The target is gamma-crystallin C.

Target sequence: MGKITFFEDRSFQGRCYECSSDCPNLQTYFSRCNSVRVDSGCWMLYERPNYQGHQYFLRRGEYPDYQQWMGFSDSIRSCRLIPHAGSHRMRLYEKEDHKGVMMELSEDCSCIQDRFHLSEVRSLQVLEGCWVLYEMPNYRGRQYLLRPQEYRRFQDWGSVDAKAGSLRRVVDLY

Starting binder: SSERLRELREDYAWARRKLKKVQRLLKRARKEGASKKYIRFLEQEIKEMREYIKHLRREIRKFFQ

Folding the sequences together gives this model.
Amino acid sequence: MGKITFFEDRSFQGRCYECSSDCPNLQTYFSRCNSVRVDSGCWMLYERPNYQGHQYFLRRGEYPDYQQWMGFSDSIRSCRLIPHAGSHRMRLYEKEDHKGVMMELSEDCSCIQDRFHLSEVRSLQVLEGCWVLYEMPNYRGRQYLLRPQEYRRFQDWGSVDAKAGSLRRVVDLY
Amino acid sequence: SSERLRELREDYAWARRKLKKVQRLLKRARKEGASKKYIRFLEQEIKEMREYIKHLRREIRKFFQ
């Protein structure tokens, strides 16, 4: 179980609501989310109910405004507690259906193009642990939670194209 | 800081290029008769990308005020 507290106003002010696990619909508990405190676990926050829309990865810490989780509005409507893992391993593929040049990762990668000379990733496999795919290098741009499963094409992780810039393991560092 | 401004400018350029790409994808999807679900997905992405670009423009402006 985890612990995350949502606040309607900036700097941990106003109406608040605490979750310990997945919540597919936060609309009944608050109308806006302008700050968040994560006391335990790693979380994925979603703009829309049922884990839809833009998604934002949060580790343990304090987020006094939505810019701190790279968001651009106060709309958070669902959340997911990301499972712990003792190890992390995944594979990237140049082509769909796990074809073409393959590269394996077990650590964070801040620039896929620099490390693997790949500007596009068209399929991937998550073998161990959960990961966050960022559209841009240095953990910026759209974010996509990747779970231990096969993603045969970029639409399977929710993207409109094959651009992938960086990858981060979901780990609880403290 | 100047590093933050540089990051914002990179993100802004990237977001604008992606918006153009998604707009082209939507035009093609409509022309080729793609599913309604896929078309609505692209339309929603465009709406969200426009809001994101607006946000980035505001953040960049703060460095010059």

All structures and outcomes here are computer predictions, and none has been checked by experiment.

## Round 1: M49→D

The starting design is the first incumbent, or best design so far. Its M49, on helix 2, has no stable contact with the target. What is the predicted binding consequence of M49→D?

Result: Enhanced predicted binding, so D49 is carried forward.

D49 only grazes the target's R142, which also now lies near the binder's K18. An acid may help by offsetting these neighbouring positive charges.

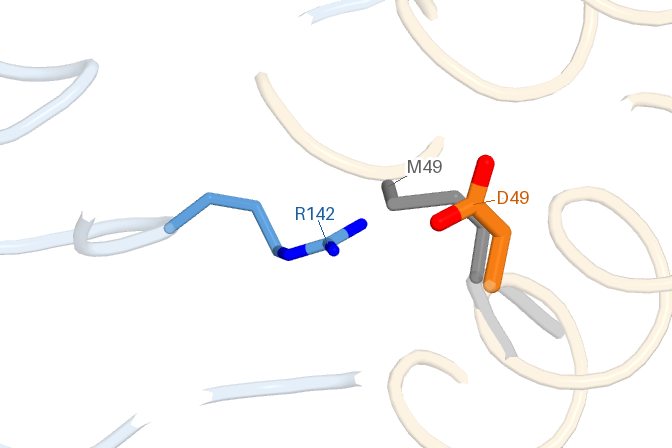
M49→D beside the target's R142, with the old side chain gray, the new one orange and target residues blue. Dashes in these pictures mark polar contacts in a single prediction; the text follows the consensus of the predictions, so the two can differ.

## Round 2: E59→V

The binder's E59, late in helix 2, brushes the target's Q67. Does E59→V raise, lower or preserve predicted binding?

Result: It lowers predicted binding, and E59 stays.

V59 has no lasting target contact, and the binder's W14 loses a hydrogen bond to the target's E135. Valine's poor fit in helices may contribute, since the small local contact explains little.

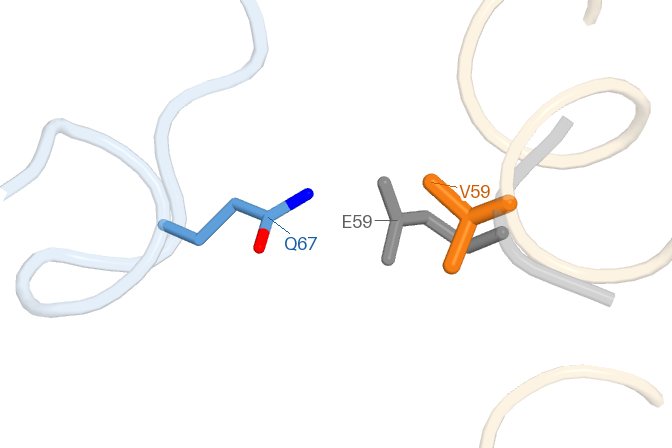
E59→V with the target's Q67.

## Round 3: E7→K and E10→R

On binder helix 1, E7 lightly touches the target's R140, and E10 forms a salt bridge with it. Do E7→K and E10→R give better predicted affinity than the incumbent has?

Result: No, far poorer predicted affinity, and both swaps are dropped.

The model cannot place this variant reliably. Positive side chains replacing acids beside an arginine probably turn attraction into repulsion, though neither swap is tested alone.

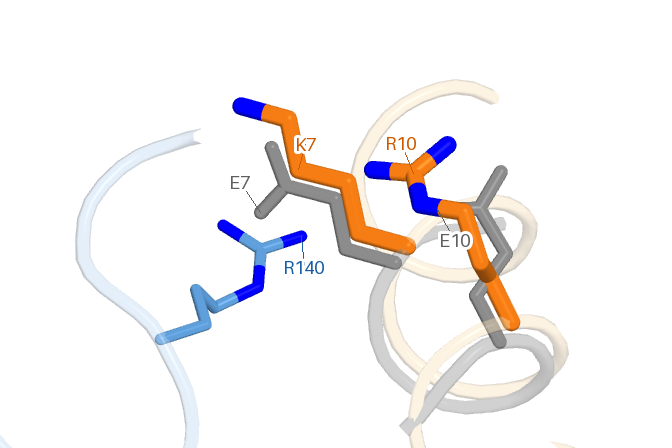
E7→K and E10→R with the target's R140.

## Round 4: K21→I and Y52→V

The binder's K21, on helix 1, lies against the target's D161 and forms a salt bridge with it. Y52, on helix 2, rests on the target's F72. How do K21→I and Y52→V affect predicted binding?

Result: Greatly reduced predicted binding, so the incumbent stands.

No dependable binding arrangement emerges. Isoleucine cannot pair with an acid, and valine lacks tyrosine's broad aromatic face, so either loss, or both, could be responsible.

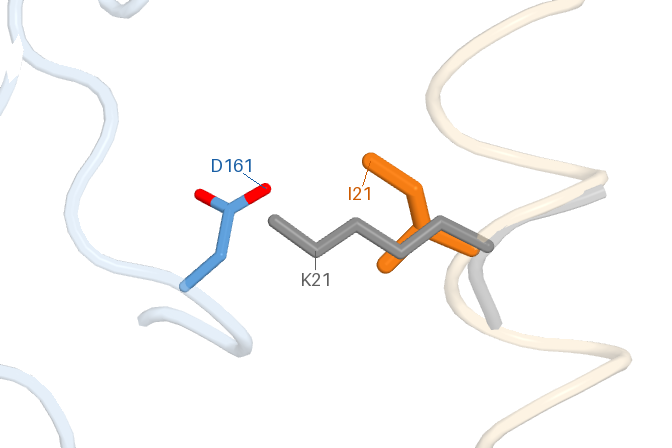
K21→I with the target's D161, the variant superimposed on the earlier design's pose.

## Round 5: F41→Y

F41, on binder helix 2, sits against the target's V160. Is predicted binding raised, lowered or preserved by F41→Y?

Result: It is sharply lowered in the prediction, and F41 stays.

One added hydroxyl leaves the binder's position uncertain. The ring probably occupies a snug, nonpolar space where a hydroxyl is crowded or lacks a hydrogen-bond partner.

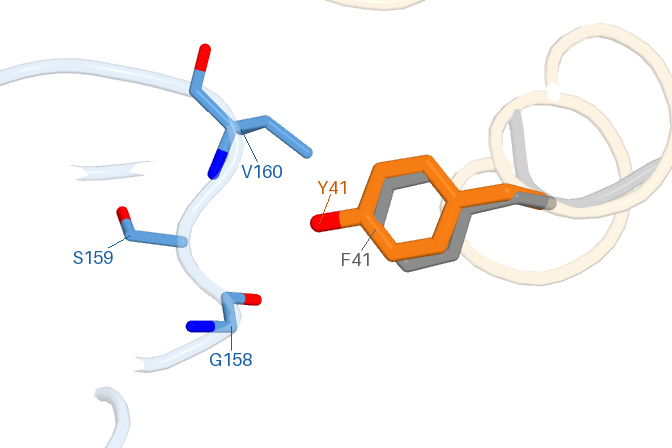
F41→Y with the target's G158, S159 and V160, the variant overlaid on the earlier design's pose.

## Round 6: L25→S and L42→R

The binder's L25, on helix 1, and L42, on helix 2, each skim the target's V160. Do L25→S and L42→R improve on the incumbent's predicted affinity?

Result: No, much poorer predicted affinity, and both leucines remain.

The model finds no convincing placement. These leucines may help hold the helices together as well as border V160, a role that a small polar or charged residue would fill badly. Their separate effects are unknown.

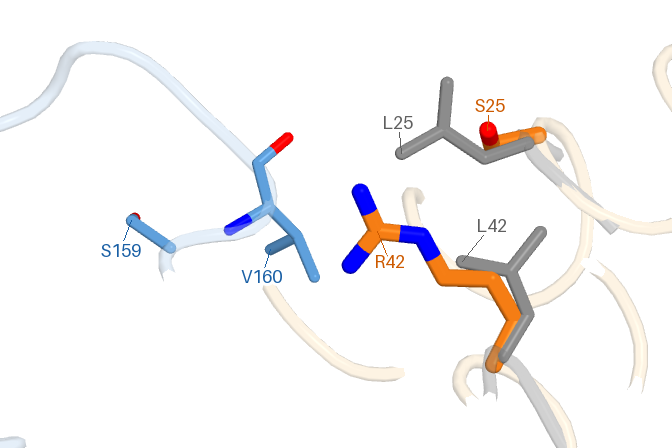
L25→S and L42→R with the target's S159 and V160, the variant superimposed on the earlier design's pose.

## Round 7: K18→E

K18, on binder helix 1, forms a salt bridge with the target's E135 but also sits near its positively charged R142. What does K18→E do to predicted binding?

Result: Greatly reduced predicted binding, so K18 is kept.

The variant has no reliable docked position. Glutamate might suit R142, but it would face E135 with D161 also nearby, and those target acids appear to matter more here.

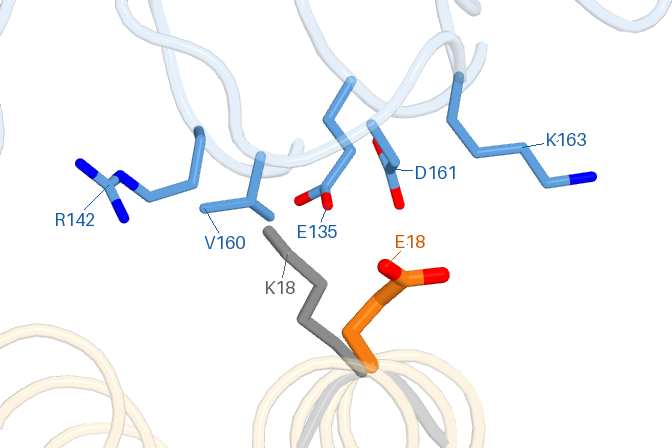
K18→E with the target's E135, R142, V160, D161 and K163, the variant overlaid on the earlier design's pose.

## Round 8: H55→Q and E59→K

On binder helix 2, H55 leans on the target's F72, while E59 just reaches its Q67. Do H55→Q and E59→K raise, lower or preserve predicted binding?

Result: They lower predicted binding steeply, and neither is retained.

The modelled complex is too uncertain to read contacts from. Losing the histidine ring against F72 is a plausible cause, but so is losing E59, whose replacement also hurts in round 2.

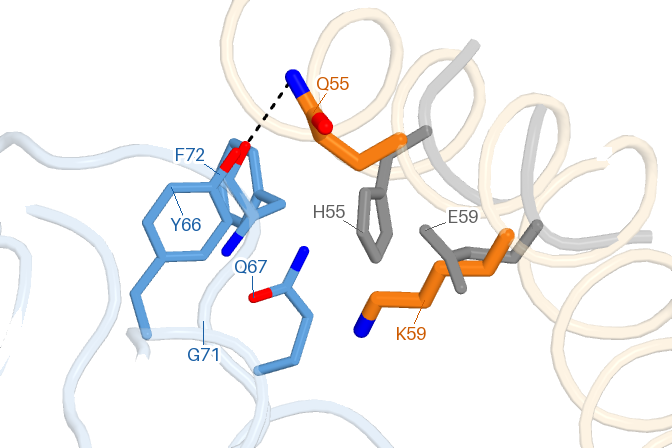
H55→Q and E59→K with the target's Y66, Q67, G71 and F72.

## Round 9: E45→L

E45, on binder helix 2, makes a salt bridge with the target's R142 and presses against V160. Does E45→L give better predicted affinity than the incumbent has?

Result: No, about equal predicted affinity, so E45 stays.

L45 contacts both R142 and V160, while the binder's E48 and D49 take up salt bridges to R142. The binder's L25 closes on V160, and W14 loses its contact with the target's K163 and its hydrogen bond to E135. Neighbouring acids seem able to cover for the missing charge.

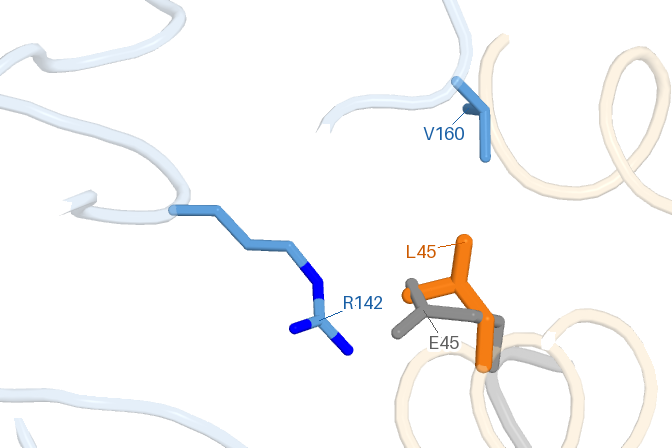
E45→L with the target's R142 and V160.

## Round 10: L25→I

L25, on binder helix 1, makes only glancing contact with the target's V160. What is the predicted binding consequence of L25→I?

Result: Essentially unaltered predicted binding, and L25 remains.

I25 grazes V160 just as leucine does, suggesting that a similarly sized hydrophobic residue suffices. The binder's W14 again loses its hydrogen bond to the target's E135, so that loss alone is unlikely to explain round 2.

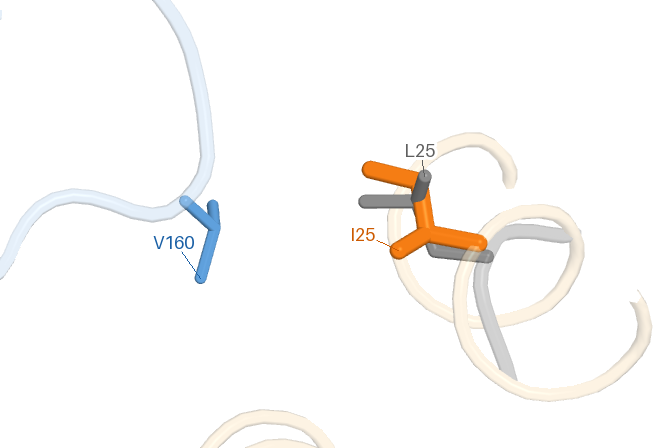
L25→I with the target's V160.

## Round 11: W14→Y

W14, on binder helix 1, nestles against the target's E135, M136 and K163 and hydrogen-bonds to E135. Does W14→Y raise, lower or preserve predicted binding?

Result: It raises predicted binding greatly, and Y14 joins D49 in the incumbent.

Y14 keeps that packing and hydrogen-bonds to the target's D161 instead. The binder's K21 loses its salt bridge to D161, and E10 replaces D11 against the target's M136. Tyrosine probably suits this spot because its ring covers the nonpolar parts of these side chains while its hydroxyl reaches an acid.

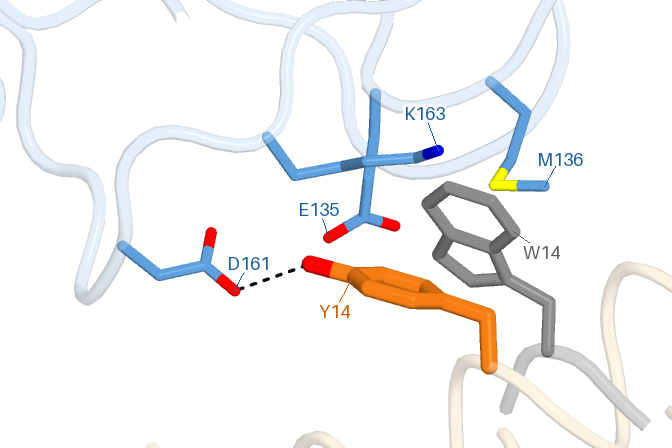
W14→Y with the target's E135, M136, D161 and K163.

## Round 12: D49→F

D49, on binder helix 2, sits at the edge of contact with the target's R142. Does D49→F improve on the incumbent's predicted affinity?

Result: No, far poorer predicted affinity, so D49 stays.

F49 does pack against R142, and the binder's K18 gains a salt bridge to the target's D161. But Y14 shifts toward the target's G141 and the backbone of R142, giving up its D161 hydrogen bond and K163 contact. With methionine and phenylalanine both behind aspartate, this position seems to favor a small acid over hydrophobic bulk.

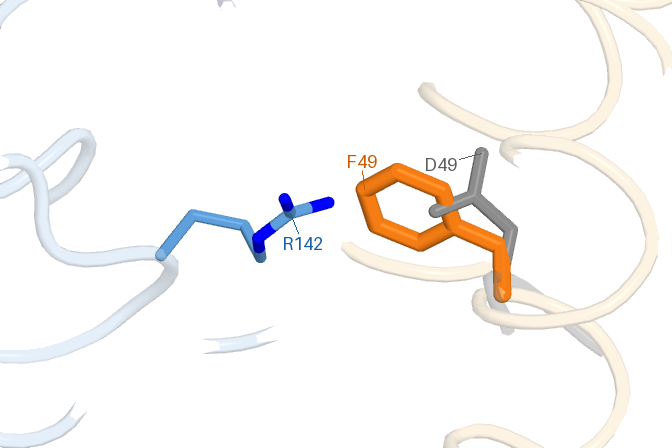
D49→F with the target's R142.

## Round 13: V22→N

V22, on binder helix 1, is tucked against the target's V160. How does V22→N affect predicted binding?

Result: Greatly reduced predicted binding, and V22 is kept.

The model gives no trustworthy arrangement of the two proteins. As in round 5, a polar group enters the hydrophobic surroundings of V160, where it probably sheds water without finding a replacement partner.

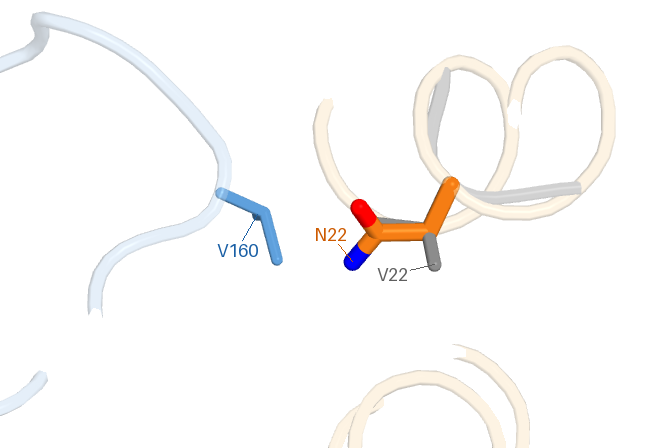
V22→N with the target's V160, the variant superimposed on the earlier design's pose.

## Round 14: Y14→M

Y14, on binder helix 1, lies against the target's E135, M136 and K163 and hydrogen-bonds to D161. Is predicted binding raised, lowered or preserved by Y14→M?

Result: It is lowered in the prediction, so Y14 stays.

M14 packs against the same residues but makes no hydrogen bond to D161, and a new salt bridge from the binder's D49 to the target's R142 does not make up the difference. Tryptophan also lacks the D161 bond, which suggests that it contributes to tyrosine's advantage.

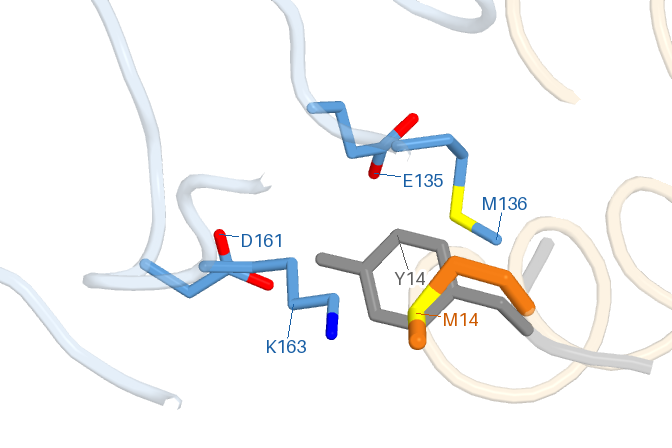
Y14→M with the target's E135, M136, D161 and K163.

## Round 15: E48→D and E51→R

On binder helix 2, E48 touches the target's H54 and lies near its similarly charged E47, while E51 rests on its F72. Do E48→D and E51→R give better predicted affinity than the incumbent has?

Result: Yes, better predicted affinity, and both swaps are carried forward.

D48 stays by H54 and E47 and adds a salt bridge to the target's R48. R51 keeps the F72 contact and bridges to E47, despite nearing R48, and the binder's Y52 gains contact with H54. The new pair plausibly complements the target's adjacent acid and base, though the credit cannot be divided.

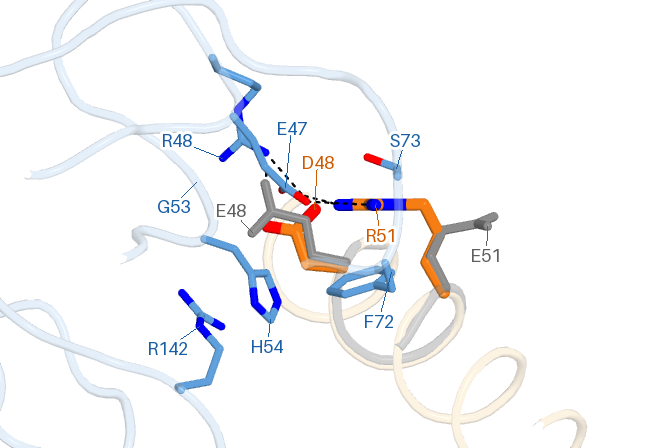
E48→D and E51→R with the target's E47, R48, G53, H54, F72, S73 and R142.

## Round 16: D11→E and D48→E

D11, on binder helix 1, packs against the target's R140 and forms a salt bridge with it. D48, on helix 2, bridges to the target's R48, touches H54 and lies near E47. What is the predicted binding consequence of D11→E and D48→E?

Result: Greatly reduced predicted binding, so both aspartates remain.

E11 still bridges to R140 but packs against the target's M136, which the binder's E10 leaves. E48 keeps H54 and bridges to both R48 and R142. Meanwhile, the binder's Y14 loses its hydrogen bond to the target's D161. The longer acids may nudge the binder out of its best fit, but neither can be singled out.

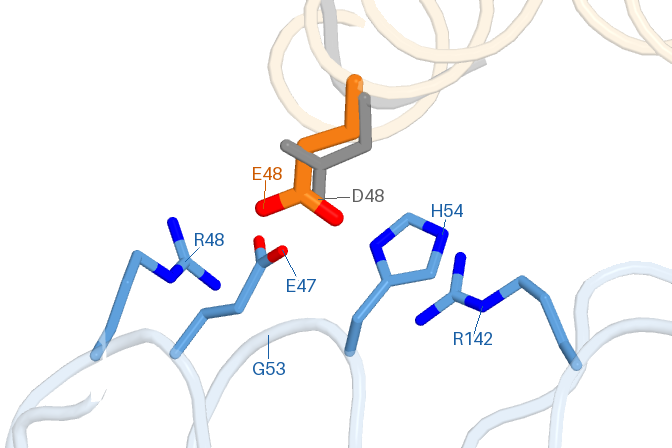
D48→E with the target's E47, R48, G53, H54 and R142.

## What the predictions favor

The best design carries W14→Y, E48→D, M49→D and E51→R. It has a confidently modelled interface and far better predicted binding than the start.

Final binder: SSERLRELREDYAYARRKLKKVQRLLKRARKEGASKKYIRFLEQEIKDDRRYIKHLRREIRKFFQ

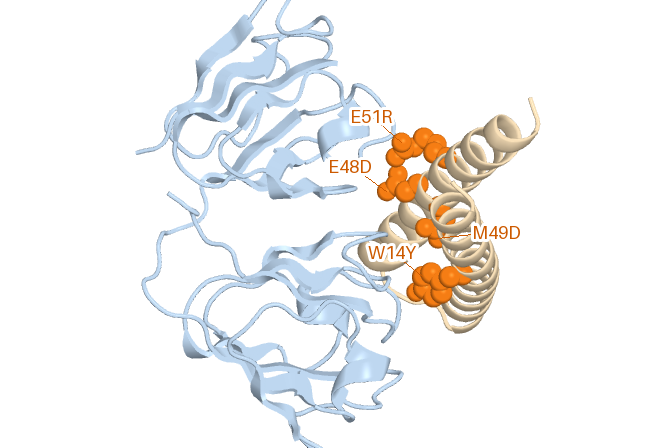
The final complex, with the target pale blue, the binder pale orange and side chains that differ from the start as orange spheres.

On binder helix 1, the predictions favor tyrosine at 14, packed against the target's E135, M136 and K163 and hydrogen-bonded to D161. They also favor lysine at 18 facing the target's E135 and, on evidence from paired swaps, acids at 7, 10 and 11 around its R140.

Around the target's V160, they favor nonpolar binder side chains, particularly V22 and F41, with leucine or isoleucine at 25. Near the target's R142, aspartate is preferred at binder position 49, while 45 accepts glutamate or leucine. The binder's D48 and R51 together match the target's R48 and E47. Binder residues Y52 and H55 against the target's F72, K21 against its D161, and L42 near its V160 look worth keeping, though each is changed only in a pair.

The predictions argue against polar groups at binder positions 22 and 41, charge reversals facing the target's R140 or E135, hydrophobic bulk at 49, valine at 59, and lengthening the acids at 11 and 48 together. Extra contacts seem a poor trade when the binder's Y14 loses its hold on the target's D161.